# Minibinder mutants against a DUF6795 domain-containing protein

The target was a DUF6795 domain-containing protein from Oceanobacter mangrovi.

Target sequence: MIKETICAFSGFDGQLFKNGVPLANEKVIRQYEWSDKIHREETTTDENGYFSFESAWEDYEYIIEFHFSIPQRIFYTHDENVIWGGVKQCAYEFSEFGEKRPFLTCDVSDELKGWPVENNLIMTSFKEQEVPHV

Starting minibinder: MMSRIERYERILRRLLAKPDSLSPENRRTILEMLEFLREVARDSGDPDALSPEQDIEVQEKLFELNQDVYFGRPRQ

The two are predicted to dock like this:
Amino acid sequence: MIKETICAFSGFDGQLFKNGVPLANEKVIRQYEWSDKIHREETTTDENGYFSFESAWEDYEYIIEFHFSIPQRIFYTHDENVIWGGVKQCAYEFSEFGEKRPFLTCDVSDELKGWPVENNLIMTSFKEQEVPHV
Amino acid sequence: MMSRIERYERILRRLLAKPDSLSPENRRTILEMLEFLREVARDSGDPDALSPEQDIEVQEKLFELNQDVYFGRPRQ
């Protein structure tokens, strides 16, 4: 059987704020569950609050994963500070964001709200930022 | 494309399949949510019949369940 890969958590570029001020030098932790294991990746915001993650890929396990559903979480500093949580329900890269790698902003003081993009069920304080001059 | 109720039911059934990590309280909540969603779909004949208020409540409960079951409860 030829091994196939799926995207467990799509990559994106982000900027973190607190009460409208860039949140600099802050740890951002990205997690997902795959094959009964919690995968964890950490990054740190720069002096202007920017950070990024690359797409995370996993080997396909067709028998156990009849319906694709990958639990996802992002928090900053400590795990009580959740800013993205829920499930990705499509195996394609960027499906939880739309069509392409997005730029997302998050003010950590904001409440979590339902994420509007199809093919996922996510509660988040992230927002998709429109590119200037669009 | 899978309906919103079908998406919620799939998440709940996956949570229910984790027997050793599921507290009795979370198990009961999952079963009650599944029954609720089934009744909404049956009574309306529309698999997307959740009101905006019901949809938000379901999403919030799913968020809490996923946190508890997979990652551990968020702390203040």

All structures and shifts in binding were predicted by computation, and none was checked experimentally.

## Helices 1 and 3 of the binder

R7W + F63T + N66R greatly weakened the modelled interaction relative to the starting design, which served as the first template. The mutant could not be placed reliably on the target. Binder Arg7 and Asn66 had made only marginal contacts, whereas Phe63, in helix 3, had rested against target Val82, Gly85, Leu112 and Met123. A small, polar threonine probably covered that nonpolar patch poorly, although its effect was not isolated.

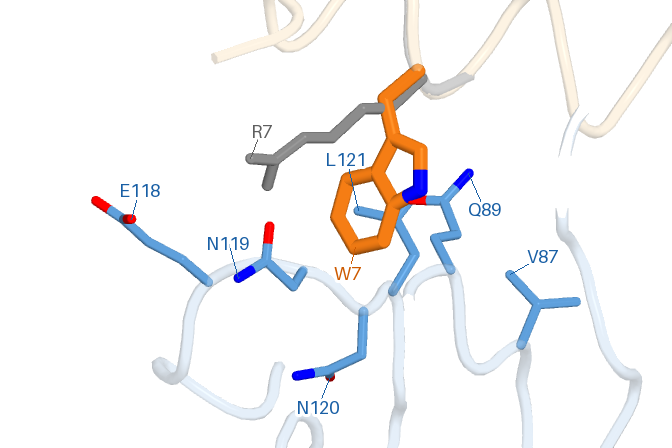
R7W on the template's pose near target Gln89, Glu118 and Asn119, with the old side chain gray, the new one orange and target residues blue. The close-ups each come from a single predicted structure, whose polar contacts are dashed; the text counts only contacts that most of the models share.

F63L + N66Q + F71Y also underperformed badly in silico and had no dependable binding mode. It altered both phenylalanines of helix 3, including Phe71, which had sat among target Gln31, Tyr32, Ile38, Pro71, Gln72 and Arg73. No single change could be blamed from this mutant alone.

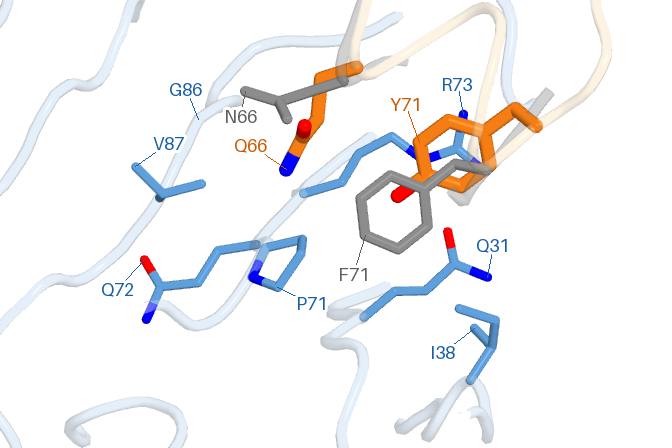
F71Y and N66Q on the template's pose, with target Gln31, Ile38, Arg73, Gly86 and Val87.

With R14I + F71Y + R75I, the modelled interface deteriorated sharply, and the binder's position became uncertain. Isoleucine could reproduce neither the salt bridge from binder Arg14 to target Glu33 nor its hydrogen bond to the backbone of target Ser69. Binder Arg75, in the terminal loop, had lain against target Glu80.

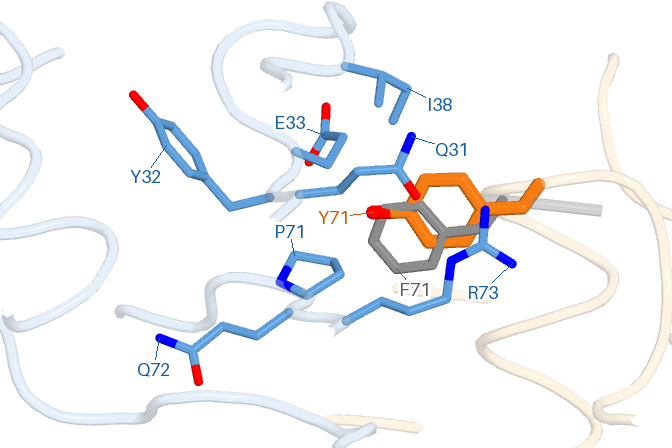
F71Y on the template's pose, near target Tyr32, Ile38 and Pro71.

R4H + R14I + F71Y likewise gave a far weaker modelled interaction, without a well-defined complex. Binder Arg4 had no persistent target contact, so suspicion fell on the two changes shared with the preceding mutant.

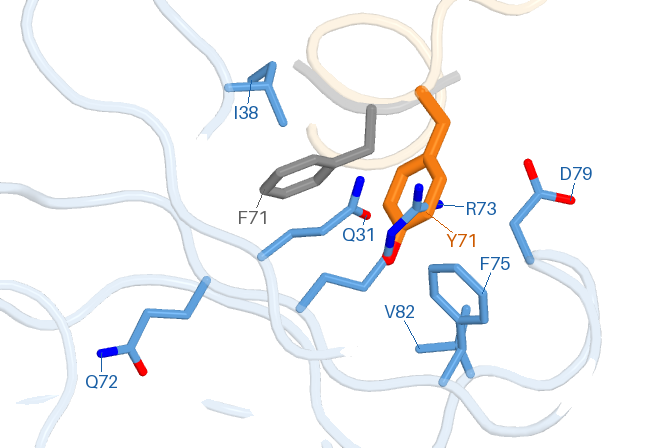
F71Y on the template's pose, near target Gln31, Gln72 and Arg73.

F71Y alone underperformed heavily in silico, again leaving the binding mode unresolved. Tyrosine adds only a hydroxyl, which suggested that the site around target Ile38 and Pro71 lacked either room or a hydrogen-bond partner for it. This change was enough to explain the three preceding results, so their other changes could not be judged.

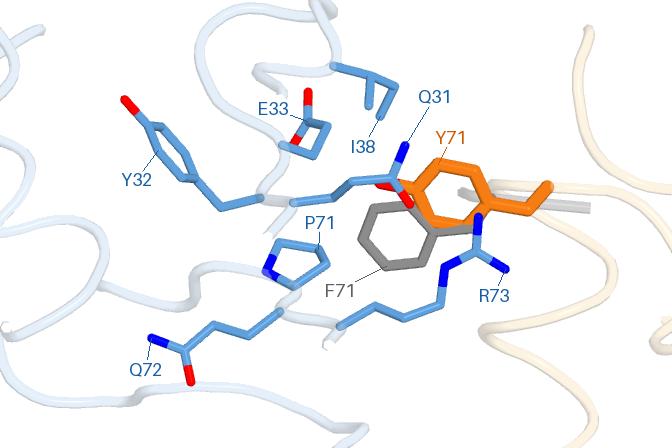
F71Y on the template's pose, among target Gln31, Tyr32, Ile38 and Pro71.

Q59E + F63S + F71L made the modelled interaction much weaker, and no trustworthy placement emerged. Binder Gln59 had only grazed target Gly114 and Met123. Losing both aromatic rings was the likelier cause, since serine offers little nonpolar surface and leucine lacks a flat face.

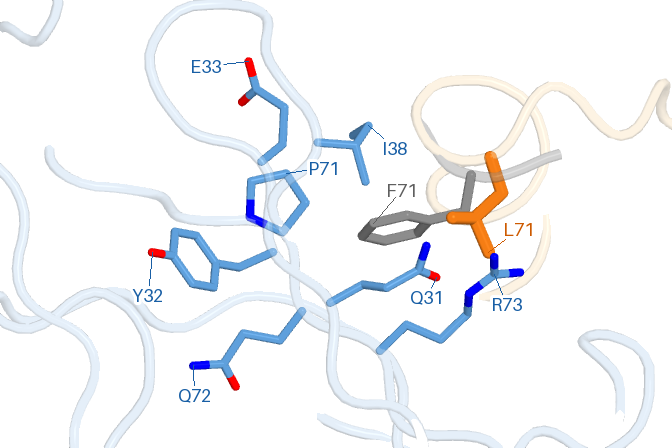
F71L on the template's pose, near target Tyr32, Ile38 and Pro71.

## The end of helix 3 and its surroundings

Y70F left the modelled interaction essentially unchanged, and the template was kept. Phenylalanine lay against target Glu33 and Pro71 just as tyrosine had, so the hydroxyl appeared dispensable. Elsewhere, binder Met2 gained contact with target His67, while binder Arg75 lost contact with target Glu80.

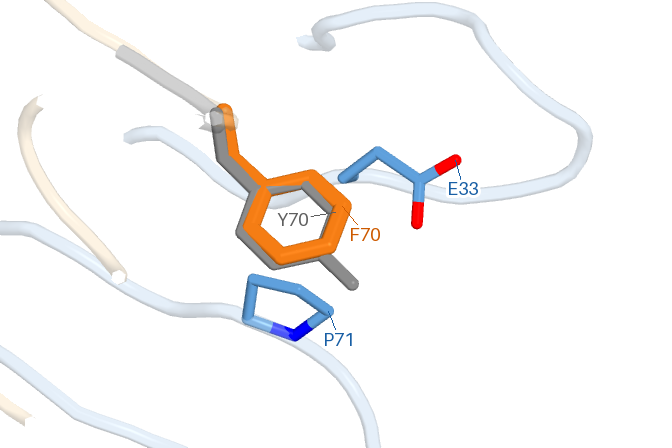
Y70F beside target Glu33 and Pro71.

R10A + Y70F + P74G performed on a par with the template in silico and was not adopted. Shortening binder Arg10 removed most of its contact with target His67, and Gly74 gave up the proline's contacts with target Glu80 and Val82. Neither original side chain seemed essential.

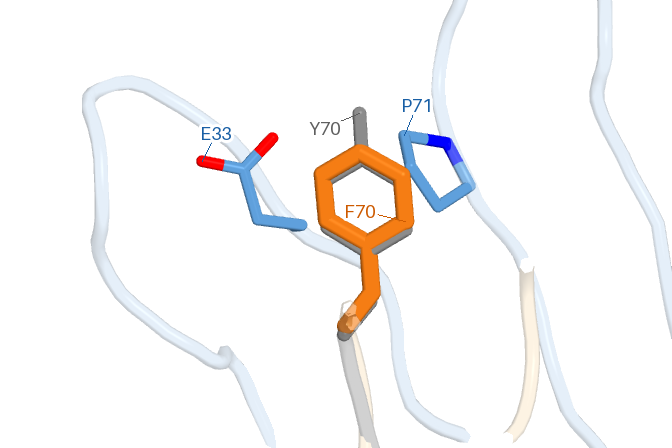
Y70F with target Glu33 and Pro71.

N66I strengthened the modelled interaction and became the template. Binder Asn66, in helix 3, had scarcely reached target Gly86 and Val87, whereas isoleucine packed against both. A branched hydrocarbon presumably suited this surface better than an amide, which is costly to bury without hydrogen-bond partners.

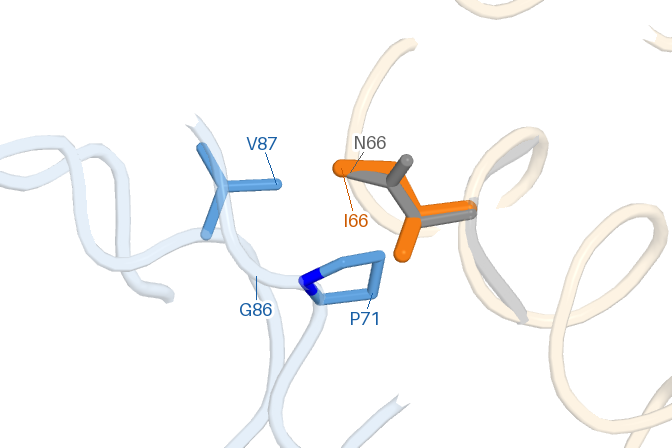
N66I near target Pro71, Gly86 and Val87.

R10D + F63A + G72A caused the modelled interface to deteriorate severely, with no reliable arrangement of the two chains. In the new template, binder Arg10 had hydrogen-bonded to target His67, and binder Gly72 had only brushed target Arg73. Alanine at binder position 63 probably left the patch around target Val82 and Leu112 uncovered, though the other changes may have contributed.

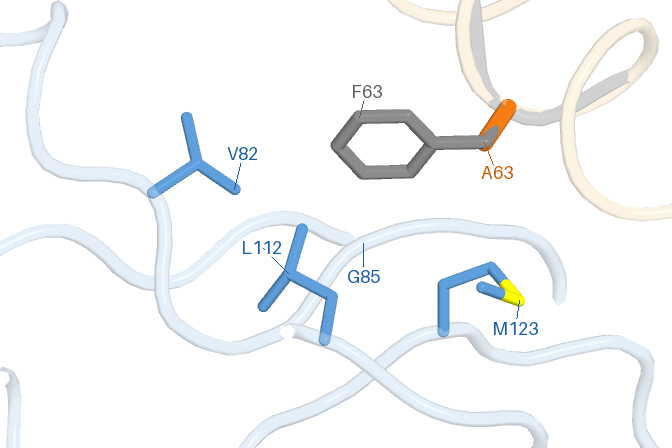
F63A on the template's pose, with target Val82, Gly85, Leu112 and Met123.

## The flanks of the interface and helix 2

R42A + A49G + E60R made no appreciable difference in silico and was not carried forward. Binder positions 42, in helix 2, and 49, in the following loop, had no stable target contacts before or after. Arg60 lost the glutamate's faint contact with target Met123, and binder Ile66 lost its packing against target Val87, without evident cost.

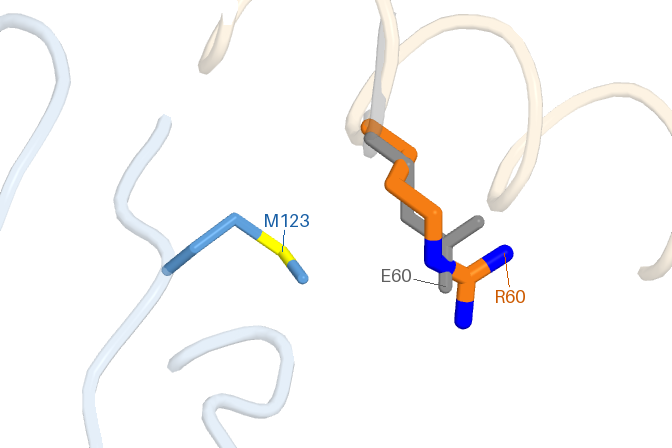
E60R near target Met123.

R10W + Y70F + R75L outperformed the template in silico and replaced it. In helix 1, Trp10 exchanged the arginine's hydrogen bond to target His67 for broader packing along target His67, Phe68 and Ser69. Binder Phe70 kept the tyrosine's contacts, and Leu75 made no lasting ones. Binder Arg7 gained a backbone hydrogen bond to target Gln89, and binder Arg14 regained its salt bridge to target Glu33, while binder Ile11 lost contact with target Leu121. The large indole ring was a plausible contributor, but was not tested alone.

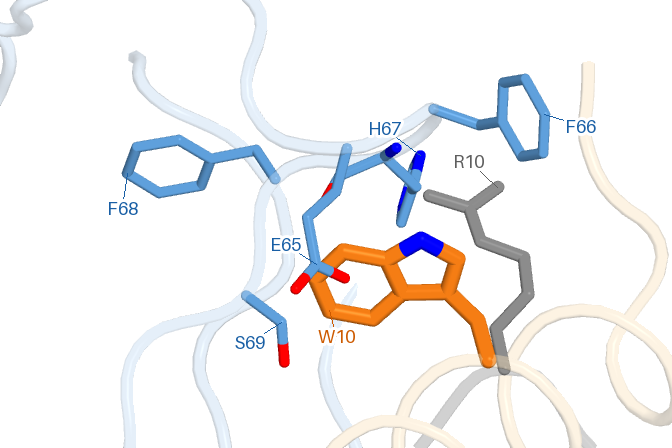
R10W alongside target His67, Phe68 and Ser69.

With I56E + Q59M + Q67E, the modelled interface improved again, and this mutant became the template. In helix 3, Gln59 had packed only against target Met123, whereas the flexible, nonpolar Met59 spanned target Leu121, Ile122 and Met123. Binder Glu67 turned the glutamine's hydrogen bond with target Arg73 into a salt bridge. The binder's own Arg73 paired with target Asp79, although it also approached the like-charged target Arg73. Binder position 56 stayed out of contact. Better packing and charge pairing may both have helped, but their shares were unknown.

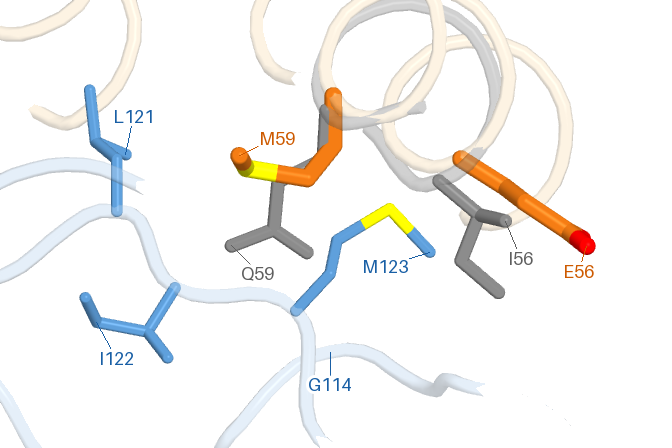
Q59M and I56E, with target Gly114, Leu121, Ile122 and Met123.

R38A + E39R + D48P neither strengthened nor weakened the modelled interaction noticeably, so the template stood. These binder positions, in helix 2 and the loop after it, made no sustained contact with the target in either form, which probably explained their tolerance.

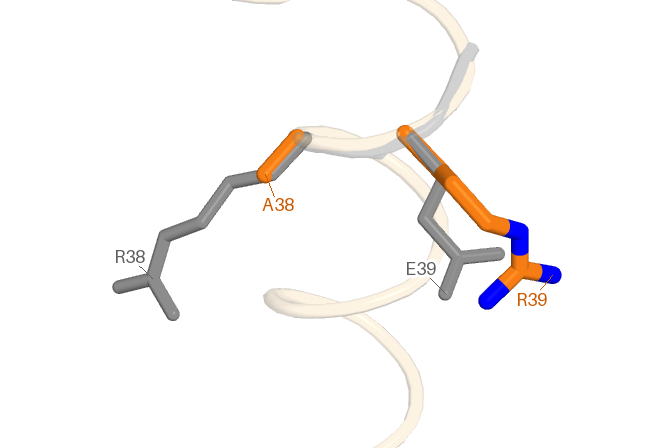
R38A and E39R, with no target residue near enough to be drawn.

## Positions along helix 3 and their neighbors

M59Y + I66V + F70Y underperformed by a wide margin in silico. Binder Tyr59 kept the methionine's partners and added contact with target Gly114 and a hydrogen bond to the backbone of target Ile122. Binder Val66 and Tyr70 retained their predecessors' partners, but binder Arg14 lost its salt bridge to target Glu33. The contacts did not clearly account for so large a decline.

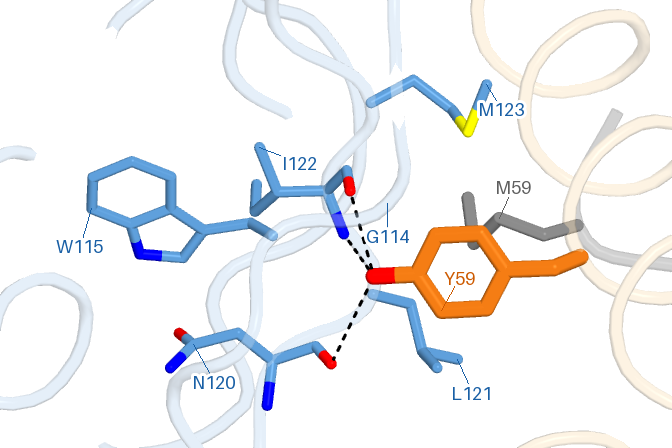
M59Y near target Gly114, Leu121, Ile122 and Met123.

M59E alone made the modelled interaction far weaker. Binder Glu59 still touched target Met123 but no longer packed against Leu121 or Ile122, and a new hydrogen bond from binder Arg7 to the backbone of target Glu118 did not compensate. A carboxylate was probably ill suited to this hydrophobic stretch, which supported a real role for Met59.

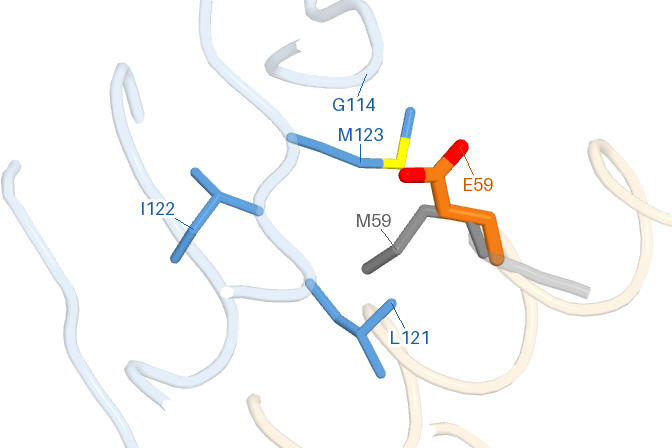
M59E near target Leu121, Ile122 and Met123.

With W10K + F70D + F71Y, the modelled interface deteriorated drastically, and the binder had no credible placement. Binder Trp10 had only skimmed target Glu65, His67 and Ser69 in this template. Asp70 replaced a ring next to target Glu33 with a potentially repulsive negative charge, but F71Y had already produced the same outcome on its own.

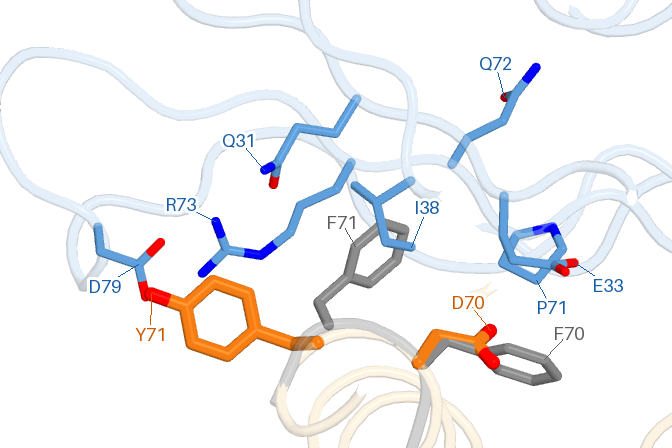
F71Y and F70D on the template's pose, near target Glu33, Ile38 and Pro71.

## The complex and the target's preferences

The best design carried R10W + I56E + Q59M + N66I + Q67E + Y70F + R75L. It far outperformed the starting design in silico, and its interface was predicted with confidence.

Final sequence: MMSRIERYEWILRRLLAKPDSLSPENRRTILEMLEFLREVARDSGDPDALSPEQDEEVMEKLFELIEDVFFGRPLQ

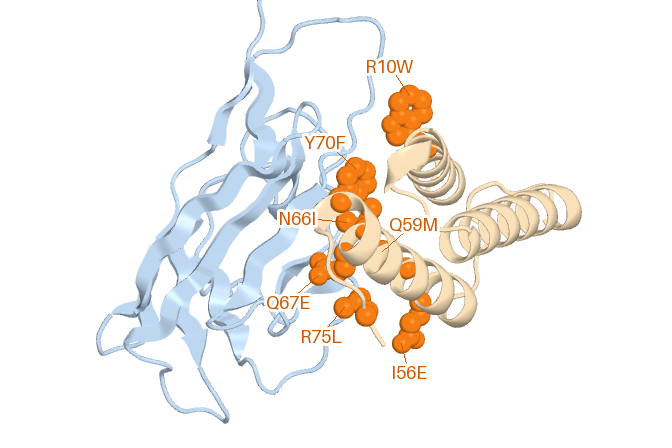
The whole final complex, with the target pale blue, the binder pale orange and side chains differing from the start shown as orange spheres.

The predictions favored a largely nonpolar face on binder helix 3. Single changes supported Phe71 in the site around target Ile38 and Pro71, Ile66 against target Gly86 and Val87, and Met59 along target Leu121 to Met123. Binder Phe63, over target Val82 and Leu112, also appeared worth keeping: every mutant that replaced it fared far worse, though always with other changes present. Binder position 70 accepted phenylalanine or tyrosine.

Around this core, the best model paired binder Arg7, Arg14, Lys18, Glu67 and Arg73 with target Glu118, Glu33, Asp36, Arg73 and Asp79, respectively. These salt bridges, like binder Trp10, were not tested individually. The changes tried in helix 2 and the following loop had little effect. The predictions argued most clearly against tyrosine at binder position 71 and glutamate at 59, and more tentatively against small or polar side chains at 63.